# Designing a minibinder against a Micrarchaeota winged helix protein

The target is a winged helix DNA-binding domain-containing protein from unclassified Candidatus Micrarchaeota. Its binding site is mostly helical, with aliphatic and aromatic side chains bordered by charged ones.

Target sequence: MPASLPDIVSDSKALNSKVFSLPRLLILSSLDELPERESAQYRELKGALGLGDGVLFANLKALLQMGYIQEGEAKVEERNMTVYSIAKEGKEELKRLREWFLKWINLGGENEGHK

Starting binder, 94 residues: SEARRLLRQVSRLLRELYRKTKDPEQREQIRESIEVAGVAVRNNPKLGRKILELLKSDDPEEKEAAANLVNVYFVFASKGRHALRRYREAVRNQ

Folding the sequences together gives this model.
């Protein structure tokens, strides 16, 4: 028998279910793609993701509260701008999500032997 | 076509899940999955059929996993994960 649907759902219980929203996944993935030590401005995230201020702010706050991102300030063209970067915990959760996703997509086309 | 039929079935069941879900954050996640389900179904019909199988389950956790998989697919397998990089390049070229 191939791996069953309950196995894949059971594996997902190690994941934080609050991260499966599109804004949160997009924010985390965007920040994870940055070179080490780089951060993104609020307006860059807004422009890149096409999110309204209410949606973006609420989801950034949620990710901050979960400890998955960090907030700071950076000087950009002589102005202090709020910036965000992914935290270690955020990178680790994204890695677990990616591993879960890849396992699931492979099960869709994979043959498994029976015991 | 088979892809259009599959997407109609997936979308119908996701809308049904949305109507039955009370938690505001879960409702929003499902609403988002309805908007982007076509990406998974058209680009990966095998995955689309698995998503449909999960949505047909009597287990609410399996239905939720289907919506989650749609959202994760949109971000990890499509160009969505590159949005910030593409934005920065567009701004630089102005």

All structures and binding outcomes here come from computation and have not been measured. Each variant is made from the best design so far, the incumbent, and compared with it.

## 1. E61D and Y87G

E61D and Y87G in the binder are expected to leave affinity about intact. The shorter D61 trades a salt bridge with target K13 for contact with target V9. Glycine removes the helix 5 ring that lies against target E44, G47 and A48. Neither lost interaction appears essential, and the starting design remains the incumbent.

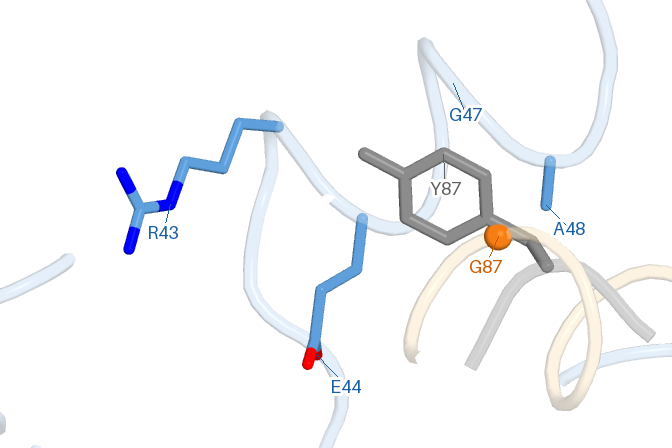
Y87G beside target R43, E44, G47 and A48, with the old side chain gray, the new one orange and target residues blue. Only one of the repeated predictions is pictured each time, with dashes for its possible hydrogen bonds; a bond that most other predictions lack is treated as absent in the text.

## 2. S33A and E53A

S33A and E53A make predicted binding no different, so neither is kept. Binder position 33 has no stable target contact in either form. A53 gives up the glutamate's contact with target L5, apparently a dispensable one, while binder L69 picks up target I8.

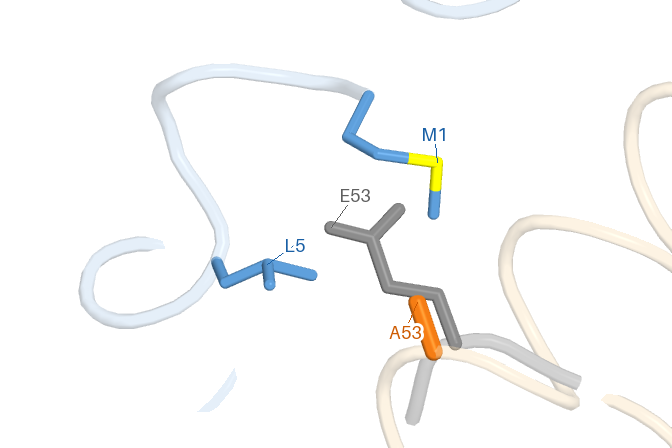
E53A with target M1 and L5.

## 3. V75I and R81K

With V75I and R81K in place, the target is modelled as engaged about as well as by the incumbent, which stays. The larger I75 retains target L25 and L26 and also reaches L22, while position 81 only grazes the target either way. Binder R85 loses its salt bridge to target E33, which may offset the added packing.

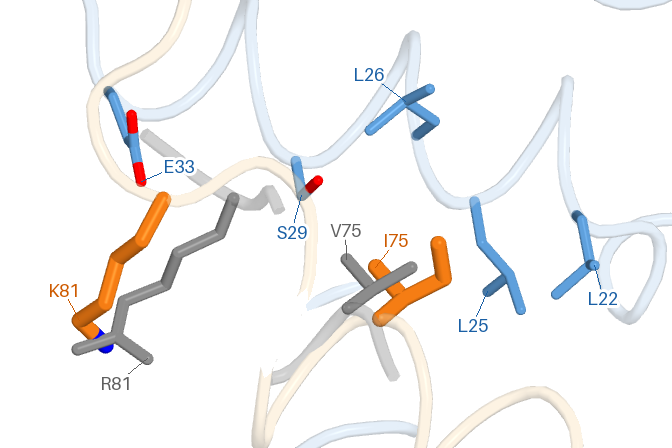
V75I and R81K with target L22, L25, L26, S29 and E33.

## 4. V36S and N71Y

V36S and N71Y are expected to lower affinity sharply and are discarded. S36 loses valine's hydrophobic contact with target L22. Binder N71 hydrogen-bonds to the backbone of target F20 and touches L22; tyrosine preserves these interactions and adds target S21 and L25. The contacts alone do not explain so large a drop, though a bulky ring may fit poorly here.

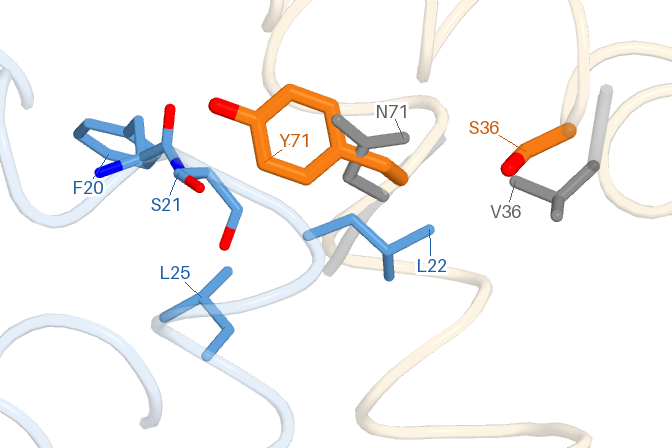
N71Y and V36S with target F20, S21, L22 and L25.

## 5. N68D and R88E

N68D and R88E make predicted binding weaker, and the incumbent stands. Position 68 still rests on target F20. Binder R88 forms salt bridges with target E38 and E44 and a hydrogen bond to the S39 backbone, all lost with glutamate. Reversing the charge beside this acidic patch is a likely cause, although placing aspartate against an aromatic ring may contribute.

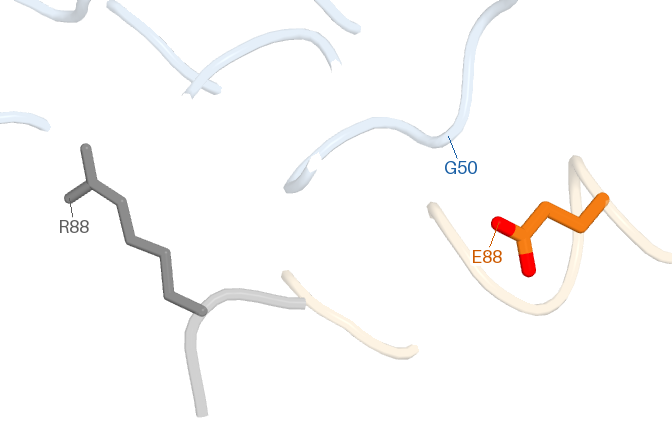
R88E with target G50, the old binder laid onto the new pose.

## 6. E32D and K50Q

With E32D and K50Q in place, the target is predicted to be engaged better than by the incumbent. D32 lets go of target S21 but keeps its packing and backbone hydrogen bond with L22. Q50 stays against target L5 and hydrogen-bonds to W104, which the lysine only leans on. Binder L47, I51 and L69 gain contacts with target I105, W104 and I8, respectively. A closer fit around the tryptophan may explain the gain, but neither replacement is tested alone. Both carry forward.

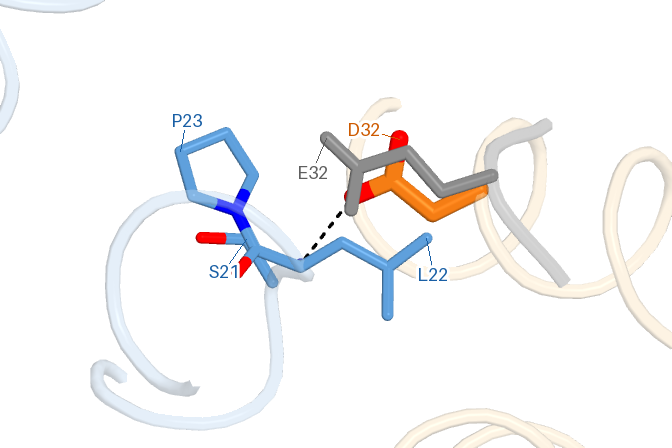
E32D with target S21, L22 and P23.

## 7. Q29R and L47A

Q29R and L47A are expected to leave affinity much as it is, and are not adopted. R29 preserves glutamine's hydrogen bond to the target S17 backbone and its packing against F20 and S21. A47 still touches target W104 but loses I105 and G108. A new hydrogen bond from binder K46 to the target L107 backbone may compensate.

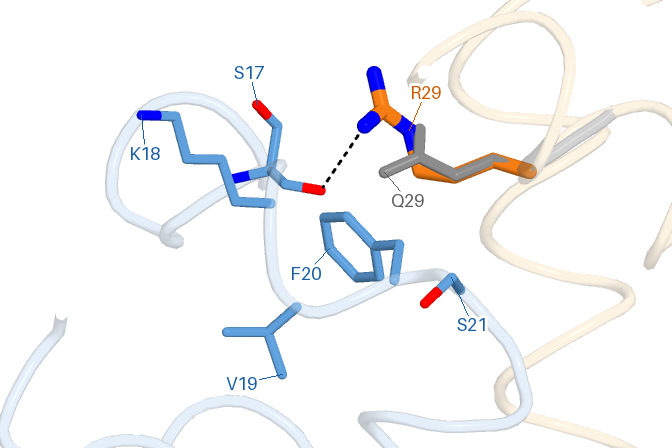
Q29R with target S17 through S21.

## 8. L47K and G80A

L47K and G80A make predicted binding stronger, giving a new incumbent. Like leucine, K47 lies against target W104 and I105, but it also hydrogen-bonds to their backbone. Lysine plausibly suits this helix end because its amine can reach exposed carbonyls. Position 80 only brushes target L26 before and after, though alanine may stabilize binder helix 5. Binder R85 also regains its salt bridge to target E33.

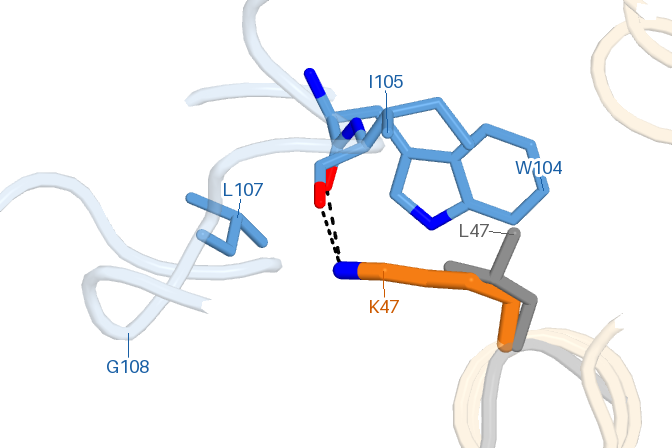
L47K with target W104, I105, L107 and G108.

## 9. L54Y and N71W

With L54Y and N71W in place, modelled engagement is far worse than the incumbent's, and both are dropped. Y54 keeps target L5 but loses V9. W71 spreads over target F20, S21, L22 and L25 without asparagine's backbone hydrogen bond. Binder D32 loses its hydrogen bond to target L22, and binder V36 its packing there. Together with variant 4, this suggests that large aromatics at position 71 disrupt the fit, although neither variant isolates that effect.

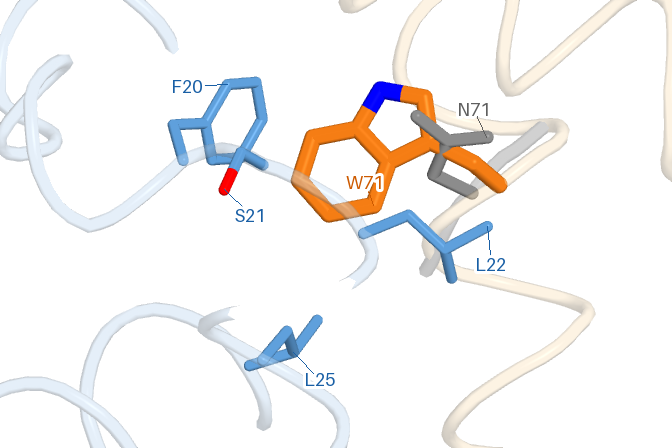
N71W with target F20, S21, L22 and L25.

## 10. K47L and F76L

K47L and F76L are expected to lower affinity and are not kept. Returning to L47 removes the backbone hydrogen bonds to target W104 and I105. Binder F76 sits among target L94, L97, R98 and F101, whereas leucine reaches only R98 and F101. Either the lost bonds or the less filled pocket could account for the decline.

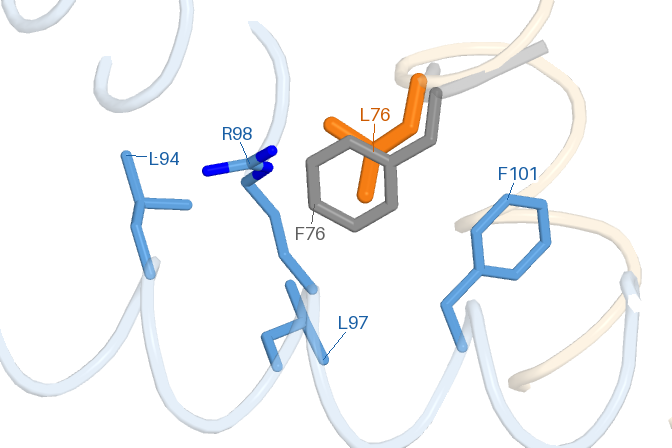
F76L with target L94, L97, R98 and F101.

## 11. E25Y and F74Y

E25Y and F74Y make no clear difference to computed binding, leaving the incumbent in place. Y25 exchanges a salt bridge with target R24 for packing on K18, S21 and R24 and hydrogen bonds to K18, F20 and S21. Binder Q29 loses its bond to target S17, while position 74 stays on target L22. Gains and losses seem to balance.

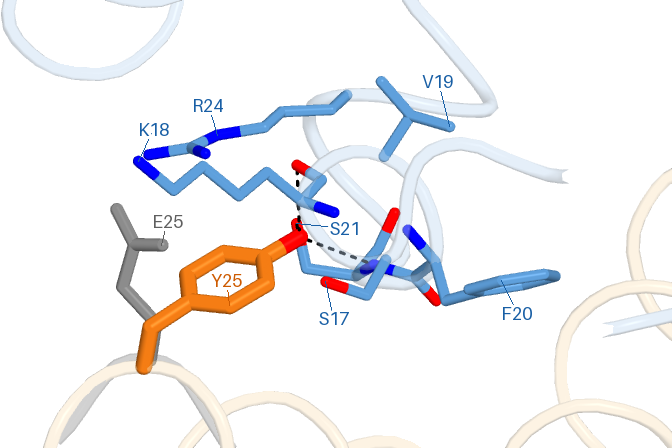
E25Y with target S17 through S21 and R24.

## 12. E28L and Q50I

With E28L and Q50I in place, the target is predicted to be engaged worse than by the incumbent, which is retained. Binder position 28 makes no lasting contact as either residue. I50 touches target L5 and L107, but its side chain cannot hydrogen-bond to W104 as glutamine's does. Binder K47 also loses its bond to the target W104 backbone, again suggesting that polar contacts matter here.

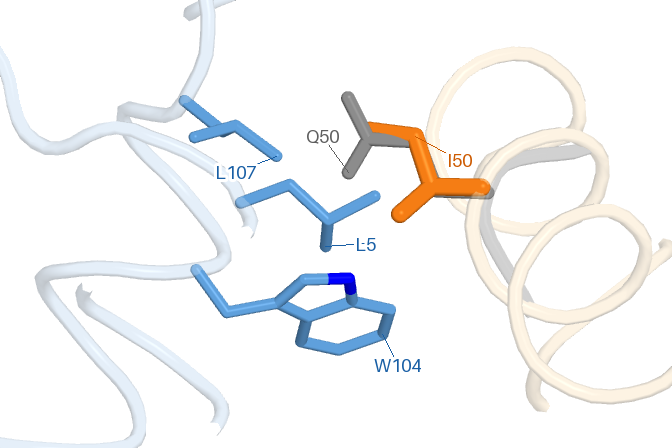
Q50I with target L5, W104 and L107.

## 13. L84T and R85N

L84T and R85N are expected to leave affinity roughly intact, and neither carries forward. T84 loses leucine's packing against target S30, L34, E44 and A48, and N85 loses the salt bridge to target E33. The contacts do not explain why these losses cost so little.

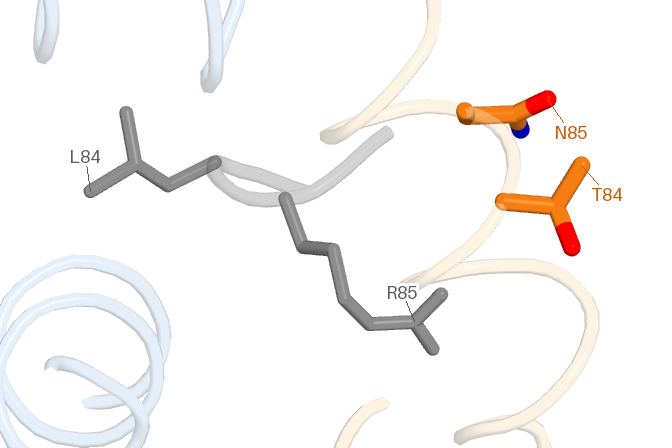
L84T and R85N, the old binder laid onto the new pose, with no target residue near enough to draw.

## 14. R81M and L84I

R81M and L84I make predicted binding essentially no different, so the incumbent holds. M81 removes a positive charge near target R98, apparently only a minor repulsion. I84 keeps target S30 and L34 and swaps E44 and A48 for A40, again suggesting a tolerant position.

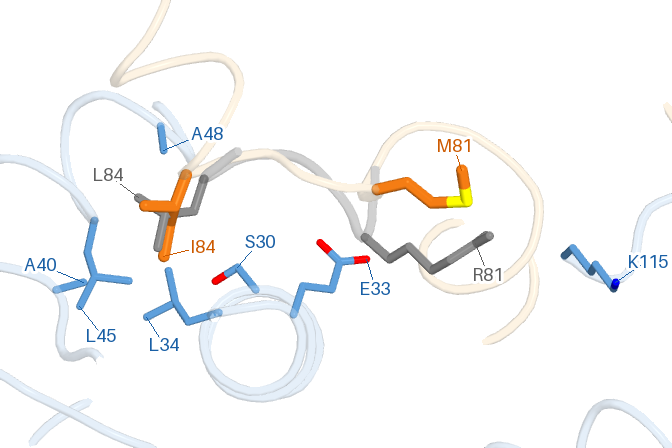
L84I and R81M with target residues including S30, E33, L34, A40 and A48.

## 15. Q29L and V36Y

With Q29L and V36Y in place, modelled engagement about matches the incumbent's, and neither is retained. L29 still covers target F20 and S21 but forfeits the bond to the S17 backbone. Y36 takes over valine's contact with target L22, while binder D32 loses its hydrogen bond there. Preserved packing may be enough to hold this region.

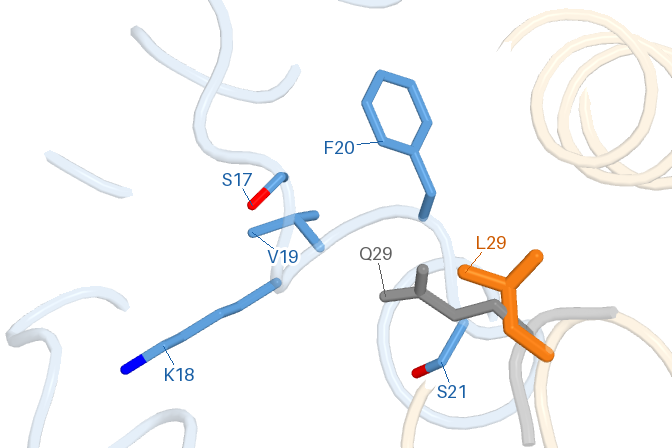
Q29L with target S17 through S21.

## 16. E25D and A65I

E25D and A65I are expected to leave affinity about level, and the incumbent is unchanged. D25 keeps the salt bridge to target R24 and adds one to K18. I65 extends alanine's contact with target V9 to S12 and W100. Binder L54 and L69 lose target V9 and I8, respectively, perhaps cancelling the benefit.

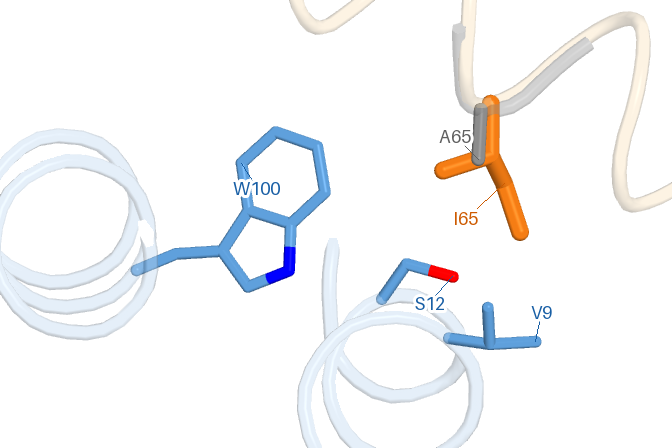
A65I with target V9, S12 and W100.

## 17. K46R and R81K

K46R and R81K make computed binding no different and are set aside. The salt bridge from binder position 46 moves from target E110 to E112. K81 skims target S29, S30 and E33, where the arginine sits near target R98. Both replacements conserve charge, which may explain the tolerance.

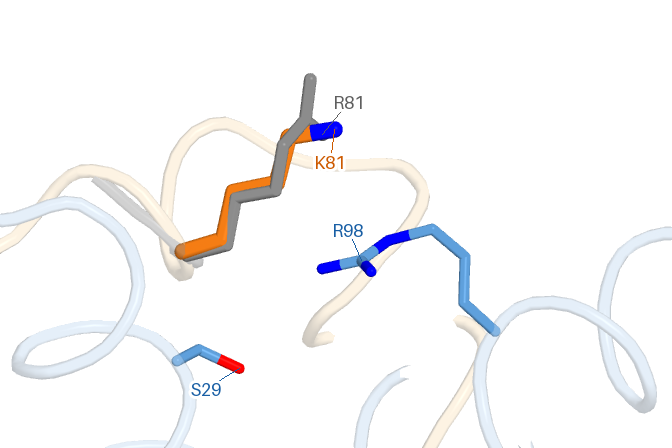
R81K with target S29 and R98.

## The resulting design and what the target wants

The best design is variant 8, which carries E32D, L47K, K50Q and G80A. It is predicted to bind better than the start, with a confidently modelled interface.

Final sequence: SEARRLLRQVSRLLRELYRKTKDPEQREQIRDSIEVAGVAVRNNPKKGRQILELLKSDDPEEKEAAANLVNVYFVFASKARHALRRYREAVRNQ

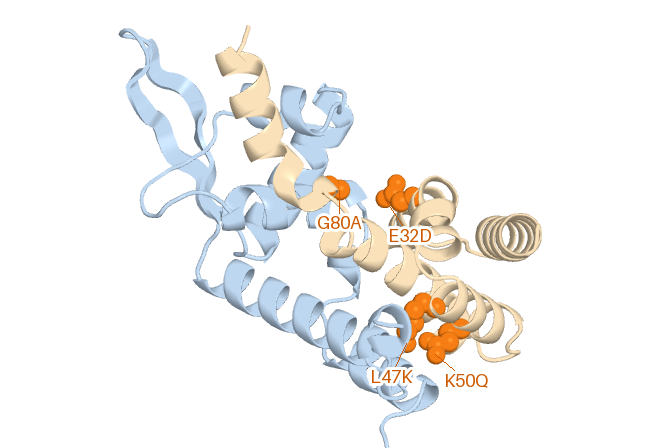
The final complex, with the target pale blue, the binder pale orange and side chains that differ from the start as orange spheres.

The predictions favor a hydrophobic face on binder helix 4, where L69 and V72 through F76 meet target F20, L22, L25, L26 and the helix bearing F101. Within that face they favor a compact, hydrogen-bonding N71 and an aromatic F76. Around it, they favor side chains that both pack and hydrogen-bond near target W104, as binder K47 and Q50 do, and a positive R88 facing target E38 and E44.

Binder positions 25, 29, 81, 84, 85 and 87 tolerate the replacements tried, and extra contacts alone do not assure a predicted gain. Because the replacements come in pairs, what to avoid is inferred: bulky aromatics at binder position 71 above all, then an acid at 88, a smaller residue at 76, and loss of the hydrogen bonds around target W104.